Side-chain replacements in a nanobody against a Leptospira CheW-like protein

The starting design was a 126-residue nanobody that sat with its CDR3 along a strand of the target, a CheW-like protein from Leptospira, while CDR1 and CDR2 rested on a second strand. All structures here, and every verdict on whether binding rose, fell or held, were computed rather than measured.

Target sequence: MKEGGSIKQLLSFTLAGELYGIALEGCKEVDHNKTILKVPHSPEHVLGIVNLRGDVVTILNLMALFGRDWKFSENKSSLIRLKGKKESFAILADSISDIVEIPEENLEPCPSHLNEKESKFIDHISIIKNETIIIVNQQELLRIADE

Starting nanobody: EVQLVESGGGVVQPGGSLRLSCAASGFTFRLYRMYWYRQAAGIERELIASISTNSSPDYVKSVKGRFTISRDNSENTMYLQMNSLRAEDTGLYYCAKLRYIIFDSPAVPAEEIDYWGQGTLVTVSS

The predicted pose of the binder on its target:
Amino acid sequence: MKEGGSIKQLLSFTLAGELYGIALEGCKEVDHNKTILKVPHSPEHVLGIVNLRGDVVTILNLMALFGRDWKFSENKSSLIRLKGKKESFAILADSISDIVEIPEENLEPCPSHLNEKESKFIDHISIIKNETIIIVNQQELLRIADE
Amino acid sequence: EVQLVESGGGVVQPGGSLRLSCAASGFTFRLYRMYWYRQAAGIERELIASISTNSSPDYVKSVKGRFTISRDNSENTMYLQMNSLRAEDTGLYYCAKLRYIIFDSPAVPAEEIDYWGQGTLVTVSS
């Protein structure tokens, strides 16, 4: 097929009991079990900072951005470092799941039941092997990280 | 426990070919970039090729066009097809990985590698 569905490659991860995906092309690295250093007086959506291979990287709290009340377990977690415009930043995940490929025709619009805060950060959803994957709007994450 | 086991080394004449394999276990192989290094006598280990999670290869100049790196994620195995072998290709060939997942950095100094195989010897001589 010369013109058809392009394939979206995602890094999938679990967070707060749900499966999320983020564009693979926007990911730099994943590291595990790093101690996050708290930054006094930081916004709620900033969990802190971490040193990743000599770089100081800001860690964003995706649940706070969603406007959801959630408590993280910092003992076992994964940091997904993303490409930023000036500096990279990271999001915290409960665990890394897989690299998945989703044809564009399998993308569905963001569900109508999400609150307005959360829907800003959700690009699409899809169903893969009977699981719903929530695809993060990485451009909105980049906008927040640059502020 | 992470294990990397190389095989396929041997003695070959210049211009010949060999195919190396790296059998991996103890981790989710498909998530990791994998590396081939080699070490000639009296020289530090040098990166020769790497392959991303989506099978995108990268090569150093001295092997580009002669070597082909590949992976089979269903078999947890990486390969190195070596063609047009030269005497300077003689050495111990290592499969390697980092403890973390890296997507956009195909080159890594040997001192940053966390896991090594035992190596497989390639000898190119007439």

Numbering is sequential along each chain, without an antibody scheme. In CDR3, I101 and F103 made backbone hydrogen bonds to target V30 and K28, with the F103 ring lying against a patch that included target L11, L24 and C27. Nanobody R99 formed a salt bridge with target D31, Y100 lay against target D31 and R53, and D104 touched target K28 and K83. On the second strand, nanobody R30 paired with target D98, while L31 and T53 leaned on target I99.

The first design replaced R with H at position 99 and I with R at position 101. Predicted binding was greatly reduced. No reliable pose emerged, so the new contacts were unknown. The replacements plausibly cost the salt bridge to target D31 and put a charge against nonpolar target V30.

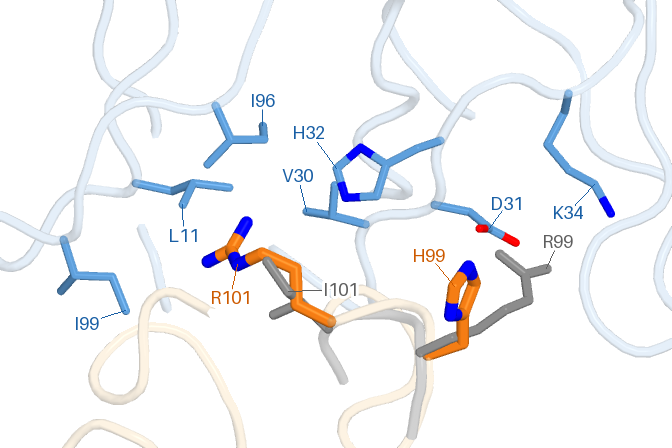
R to H at 99 and I to R at 101, overlaid on the parent pose near target V30, D31 and K34, with old side chains gray, new ones orange and target residues blue. Dashes in these pictures mark polar contacts in a single prediction; some don't hold up in repeat predictions, and the text doesn't count them.

With T to V at position 53, in CDR2, predicted affinity rose, and this became the parent sequence. Both residues touched target I99. Valine has a methyl where threonine has a hydroxyl, which probably suited that hydrocarbon neighbor better.

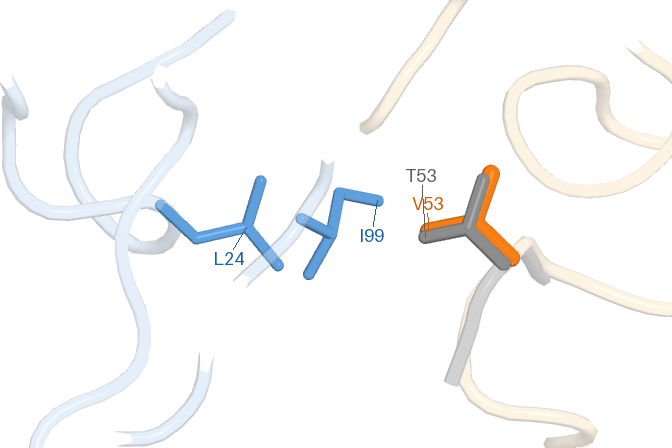
T to V at 53, beside target L24 and I99.

A design combining R to M at position 30 with I to L at position 101 was expected to be a much weaker binder. Methionine still touched target I99 but lost arginine's hydrogen bond to that residue's backbone and its salt bridge to target D98. Leucine kept the contacts with target V30. The lost polar contacts offered the likelier explanation, though neither replacement was tested alone.

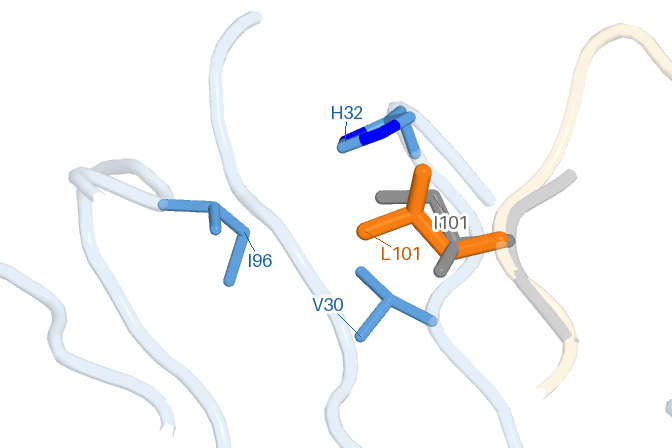
I to L at 101, with target V30, H32 and I96.

Next came N to L at position 54 and D to N at position 58. Predicted binding was improved, and both were carried forward. Position 54 traded a hydrogen bond to target Q9 for packing against target Q9 and L24, and nanobody D104 gained a salt bridge to target K28. Position 58 had no lasting contact before or after. Covering target L24 may have helped, but the credit belonged to the pair.

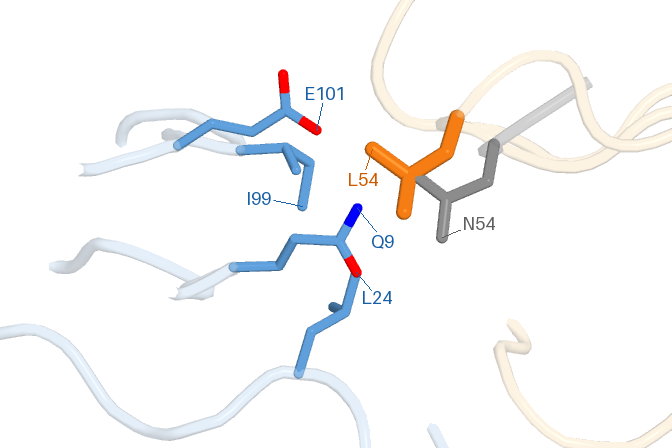
N to L at 54, near target Q9 and L24.

On its own, I to R at position 101 ranked far worse than the parent sequence. The complex could not be modelled with confidence. Isoleucine had rested on target V30 where the two backbones paired, a place that probably could not accommodate a long, charged side chain.

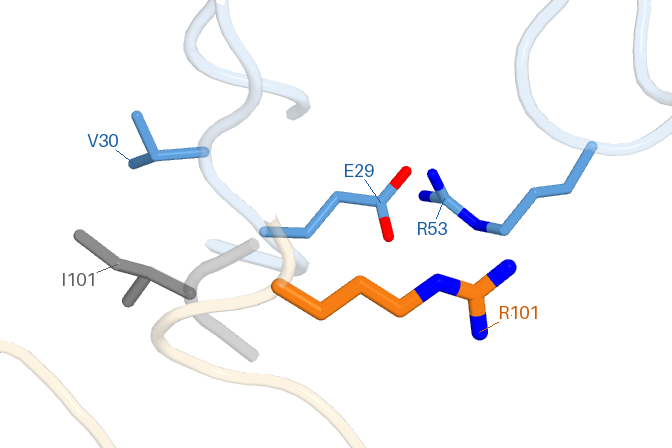
I to R at 101, overlaid on the parent pose by target E29, V30 and R53.

Replacing L with E at position 54 and F with G at position 103 was predicted to be strongly deleterious. Again there was no dependable pose. Glycine removed the ring that had spanned target L11, L24 and C27 through V30, and glutamate put a charge where leucine had met target L24, so lost nonpolar packing was a reasonable suspect.

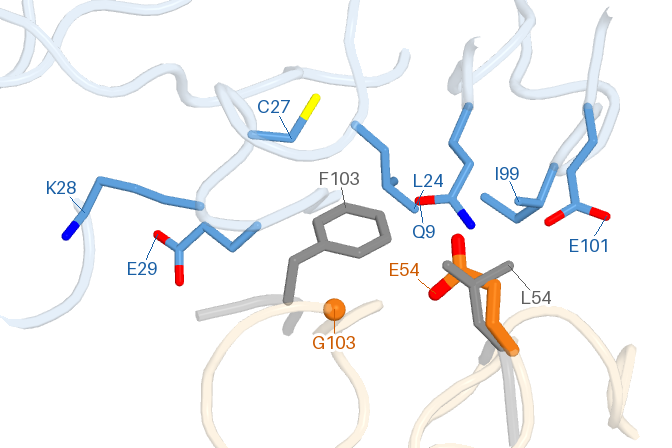
L to E at 54 and F to G at 103, overlaid on the parent pose near target Q9, L24 and C27.

For Y to R at position 100 with F to I at position 103, predicted affinity rose, and both entered the parent sequence. Arginine turned tyrosine's packing on target E29 into a salt bridge and stayed against target D31 and R53, despite the latter's like charge. Isoleucine covered less than phenylalanine but retained target L24, C27 and the backbone bond to K28. Elsewhere, nanobody I101 reached target I96, D104 exchanged its salt bridge to target K28 for a backbone hydrogen bond, and R99 let go of target D31.

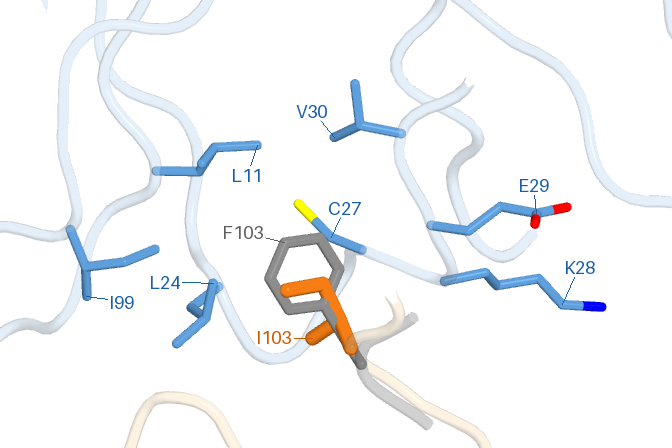
F to I at 103, among target L11, L24, C27 and K28.

Changing I to K at position 103 greatly reduced predicted binding. No trustworthy pose was obtained, but lysine's charge was presumably a poor match for target L24 and C27, especially next to the positive target K28.

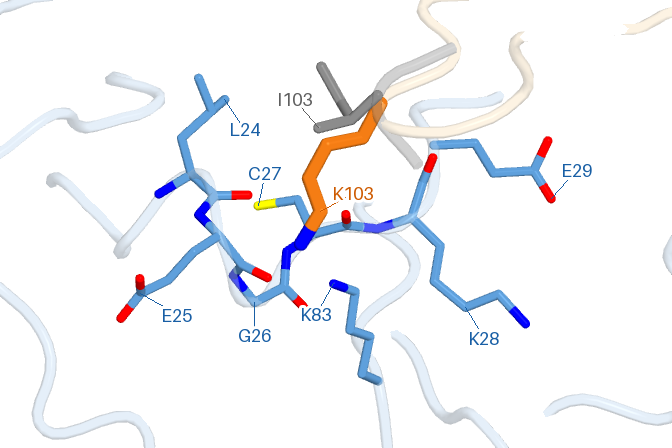
I to K at 103, overlaid on the parent pose beside target L24, C27 and K28.

The design with V to Q at position 53 and I to W at position 101 ranked far worse. Glutamine still met target I99, and tryptophan kept target V30 and I96 while adding L11, so the contacts did not explain the drop. Polarity at 53 or excess bulk at 101 could have been responsible.

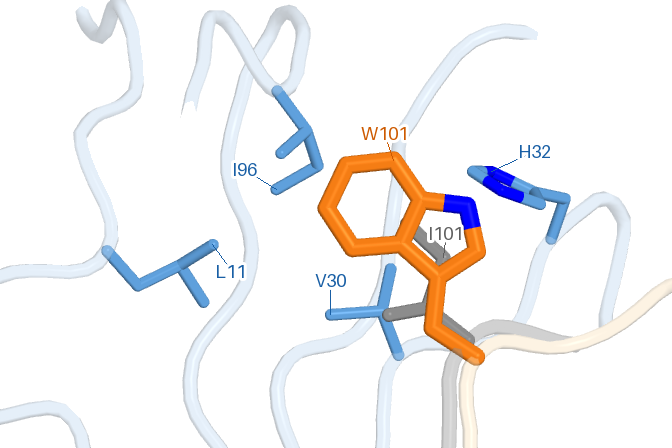
I to W at 101, with target L11, V30 and I96.

Reverting R to Y at position 100 gave what was expected to be a weaker binder. The salt bridge to target E29 went back to simple packing, and nanobody I101 lost target I96. Nanobody R99 and D104 regained their salt bridges, evidently without compensating. This single replacement showed that arginine was preferred to tyrosine in this background.

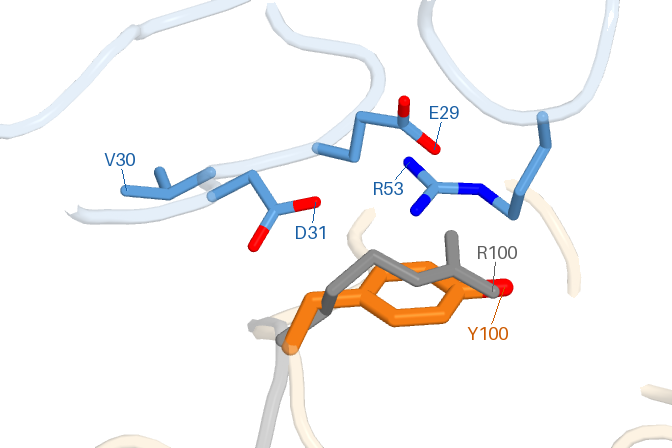
R to Y at 100, facing target E29, D31 and R53.

After L to N at position 54 and I to S at position 102, predicted binding was essentially unchanged, and the parent sequence was kept. Asparagine recovered its hydrogen bond to target Q9 while still touching target L24. Either residue at 102 only grazed target E29 and K28, which may explain the tolerance there.

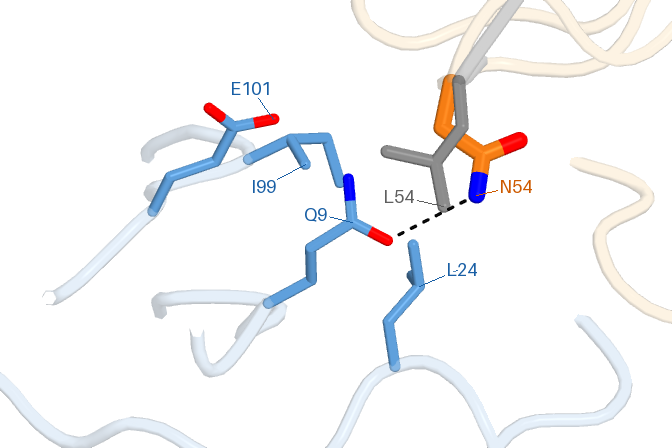
L to N at 54, next to target Q9 and L24.

Pairing R to H at position 100 with E to Y at position 112 made predicted affinity fall sharply. Histidine stayed against target D31 and R53 but lost target E29, and nanobody I101 lost target I96. Position 112 went from no stable contact to brushing target R53. A shorter, mostly neutral residue at 100 seemed the likelier cause, though it was not isolated.

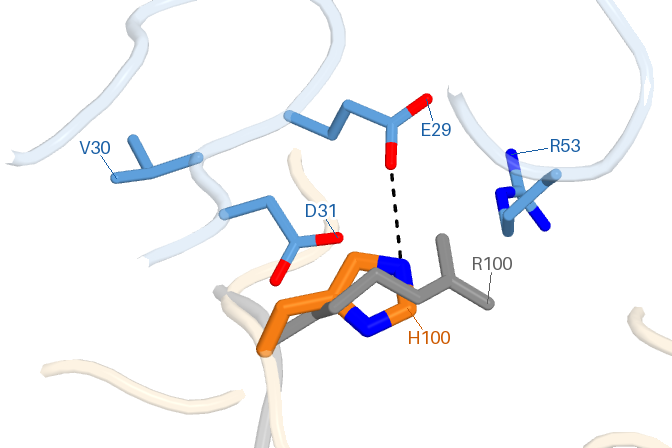
R to H at 100, with target E29, D31 and R53.

Together, R to K at position 30 and I to Q at position 103 were predicted to be highly deleterious. Lysine preserved the salt bridge to target D98. Glutamine, however, lost the packing on target L24 and C27 and the backbone bond to target K28, suggesting that a polar residue could not hold this part of the loop down.

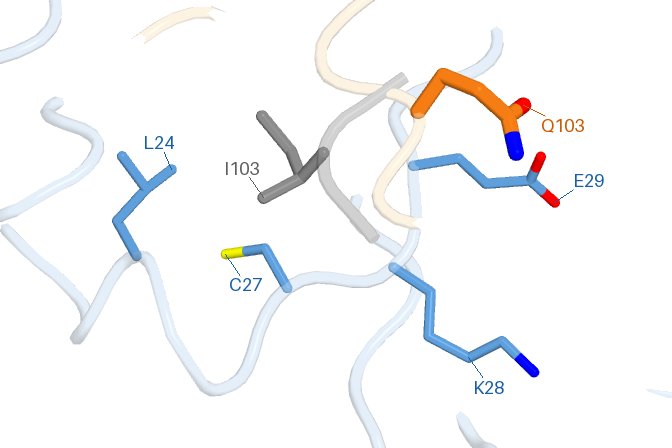
I to Q at 103, near target L24, C27 and K28.

Another design carried L to F at position 54 and D to W at position 104, and it ranked far worse. Phenylalanine kept target L24 but swapped Q9 for E25. Tryptophan retained the backbone bond to target K28 and added hydrogen bonds to the backbone of target E25 and C27. These contacts gave no clear reason, although removing an acid near target K28 and K83 may have mattered.

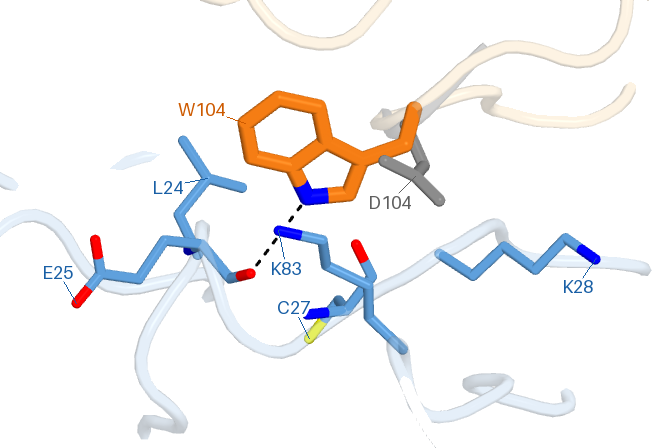
D to W at 104, among target E25, C27, K28 and K83.

With L to N at position 54 and R to K at position 100, predicted binding was much reduced. Asparagine bonded to target Q9 but no longer touched L24. Lysine formed salt bridges with target E29 and D31, yet stopped packing on target R53 while remaining near its charge, and nanobody I101 lost target I96. Since asparagine at 54 had been tolerated earlier, positive charge alone was probably not enough at 100.

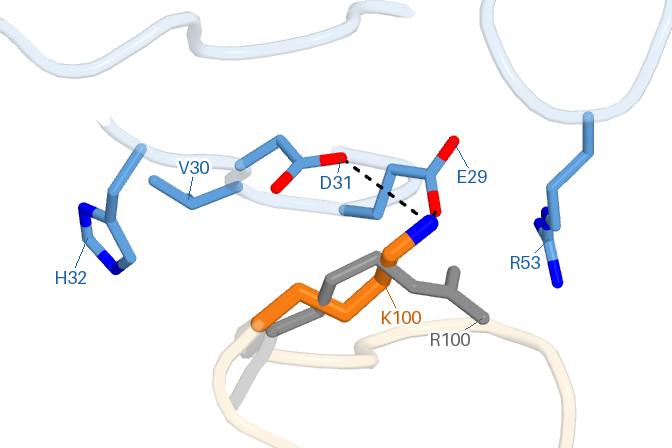
R to K at 100, beside target E29, D31 and R53.

The combination of I to P at position 102 and D to F at position 104 was expected to bind far more weakly. Proline, like isoleucine, hardly met the target. Phenylalanine lay against target L24, E25 and K83, but the backbone bond from 104 to target K28 disappeared, as did packing on target Q9 and I96. Either proline's rigidity or the new ring might have shifted the loop.

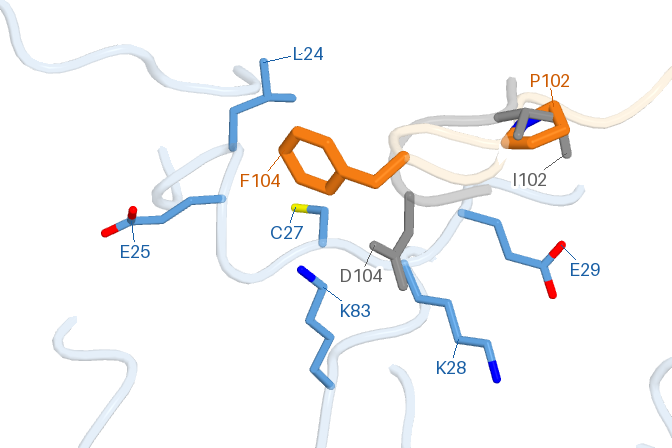
I to P at 102 and D to F at 104, with target L24, E25, K28 and K83.

Replacing L with Y at position 54 lowered predicted affinity. Tyrosine kept target Q9 and L24 and added a hydrogen bond to the backbone of target E25, so the contacts left the decline unexplained.

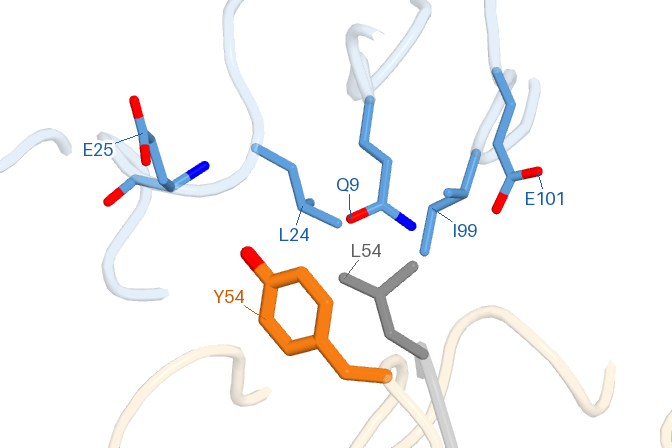
L to Y at 54, near target Q9, L24 and E25.

The best design overall carried T to V at position 53, N to L at 54, D to N at 58, Y to R at 100 and F to I at 103. It ranked far better than the start and had a confidently predicted interface.

Its sequence: EVQLVESGGGVVQPGGSLRLSCAASGFTFRLYRMYWYRQAAGIERELIASISVLSSPNYVKSVKGRFTISRDNSENTMYLQMNSLRAEDTGLYYCAKLRRIIIDSPAVPAEEIDYWGQGTLVTVSS

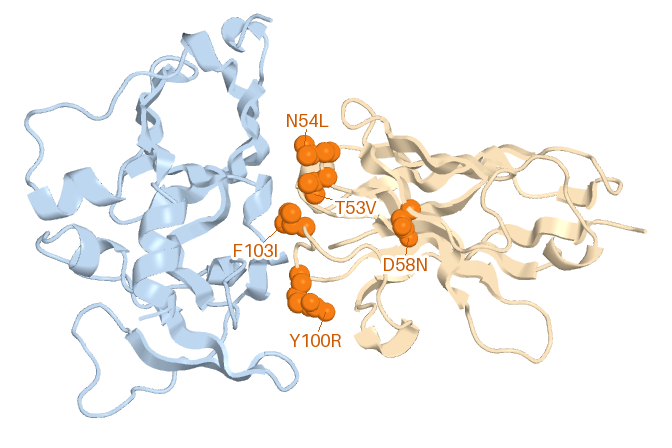
The whole final complex, with the target pale blue, the nanobody pale orange and side chains that differ from the start as orange spheres.

For this target, the predictions favored a CDR3 whose backbone paired with target K28 and V30, supported by isoleucines at 101 and 103 on the neighboring nonpolar surface. They preferred arginine at 100, facing target E29, over tyrosine, and designs with histidine or lysine there fared poorly. Around that core they favored aspartate at 104 near target K28 and K83, a positive residue at 30 for target D98, and modest aliphatic residues at 31, 53 and 54 over target I99 and L24, although asparagine at 54 could be tolerated. They most clearly disfavored positive charge at 101 or 103. Designs with glycine or glutamine at 103, or aromatic rings at 54, 101 or 104, also ranked worse, mostly alongside a second replacement, and even when the larger side chains made new contacts.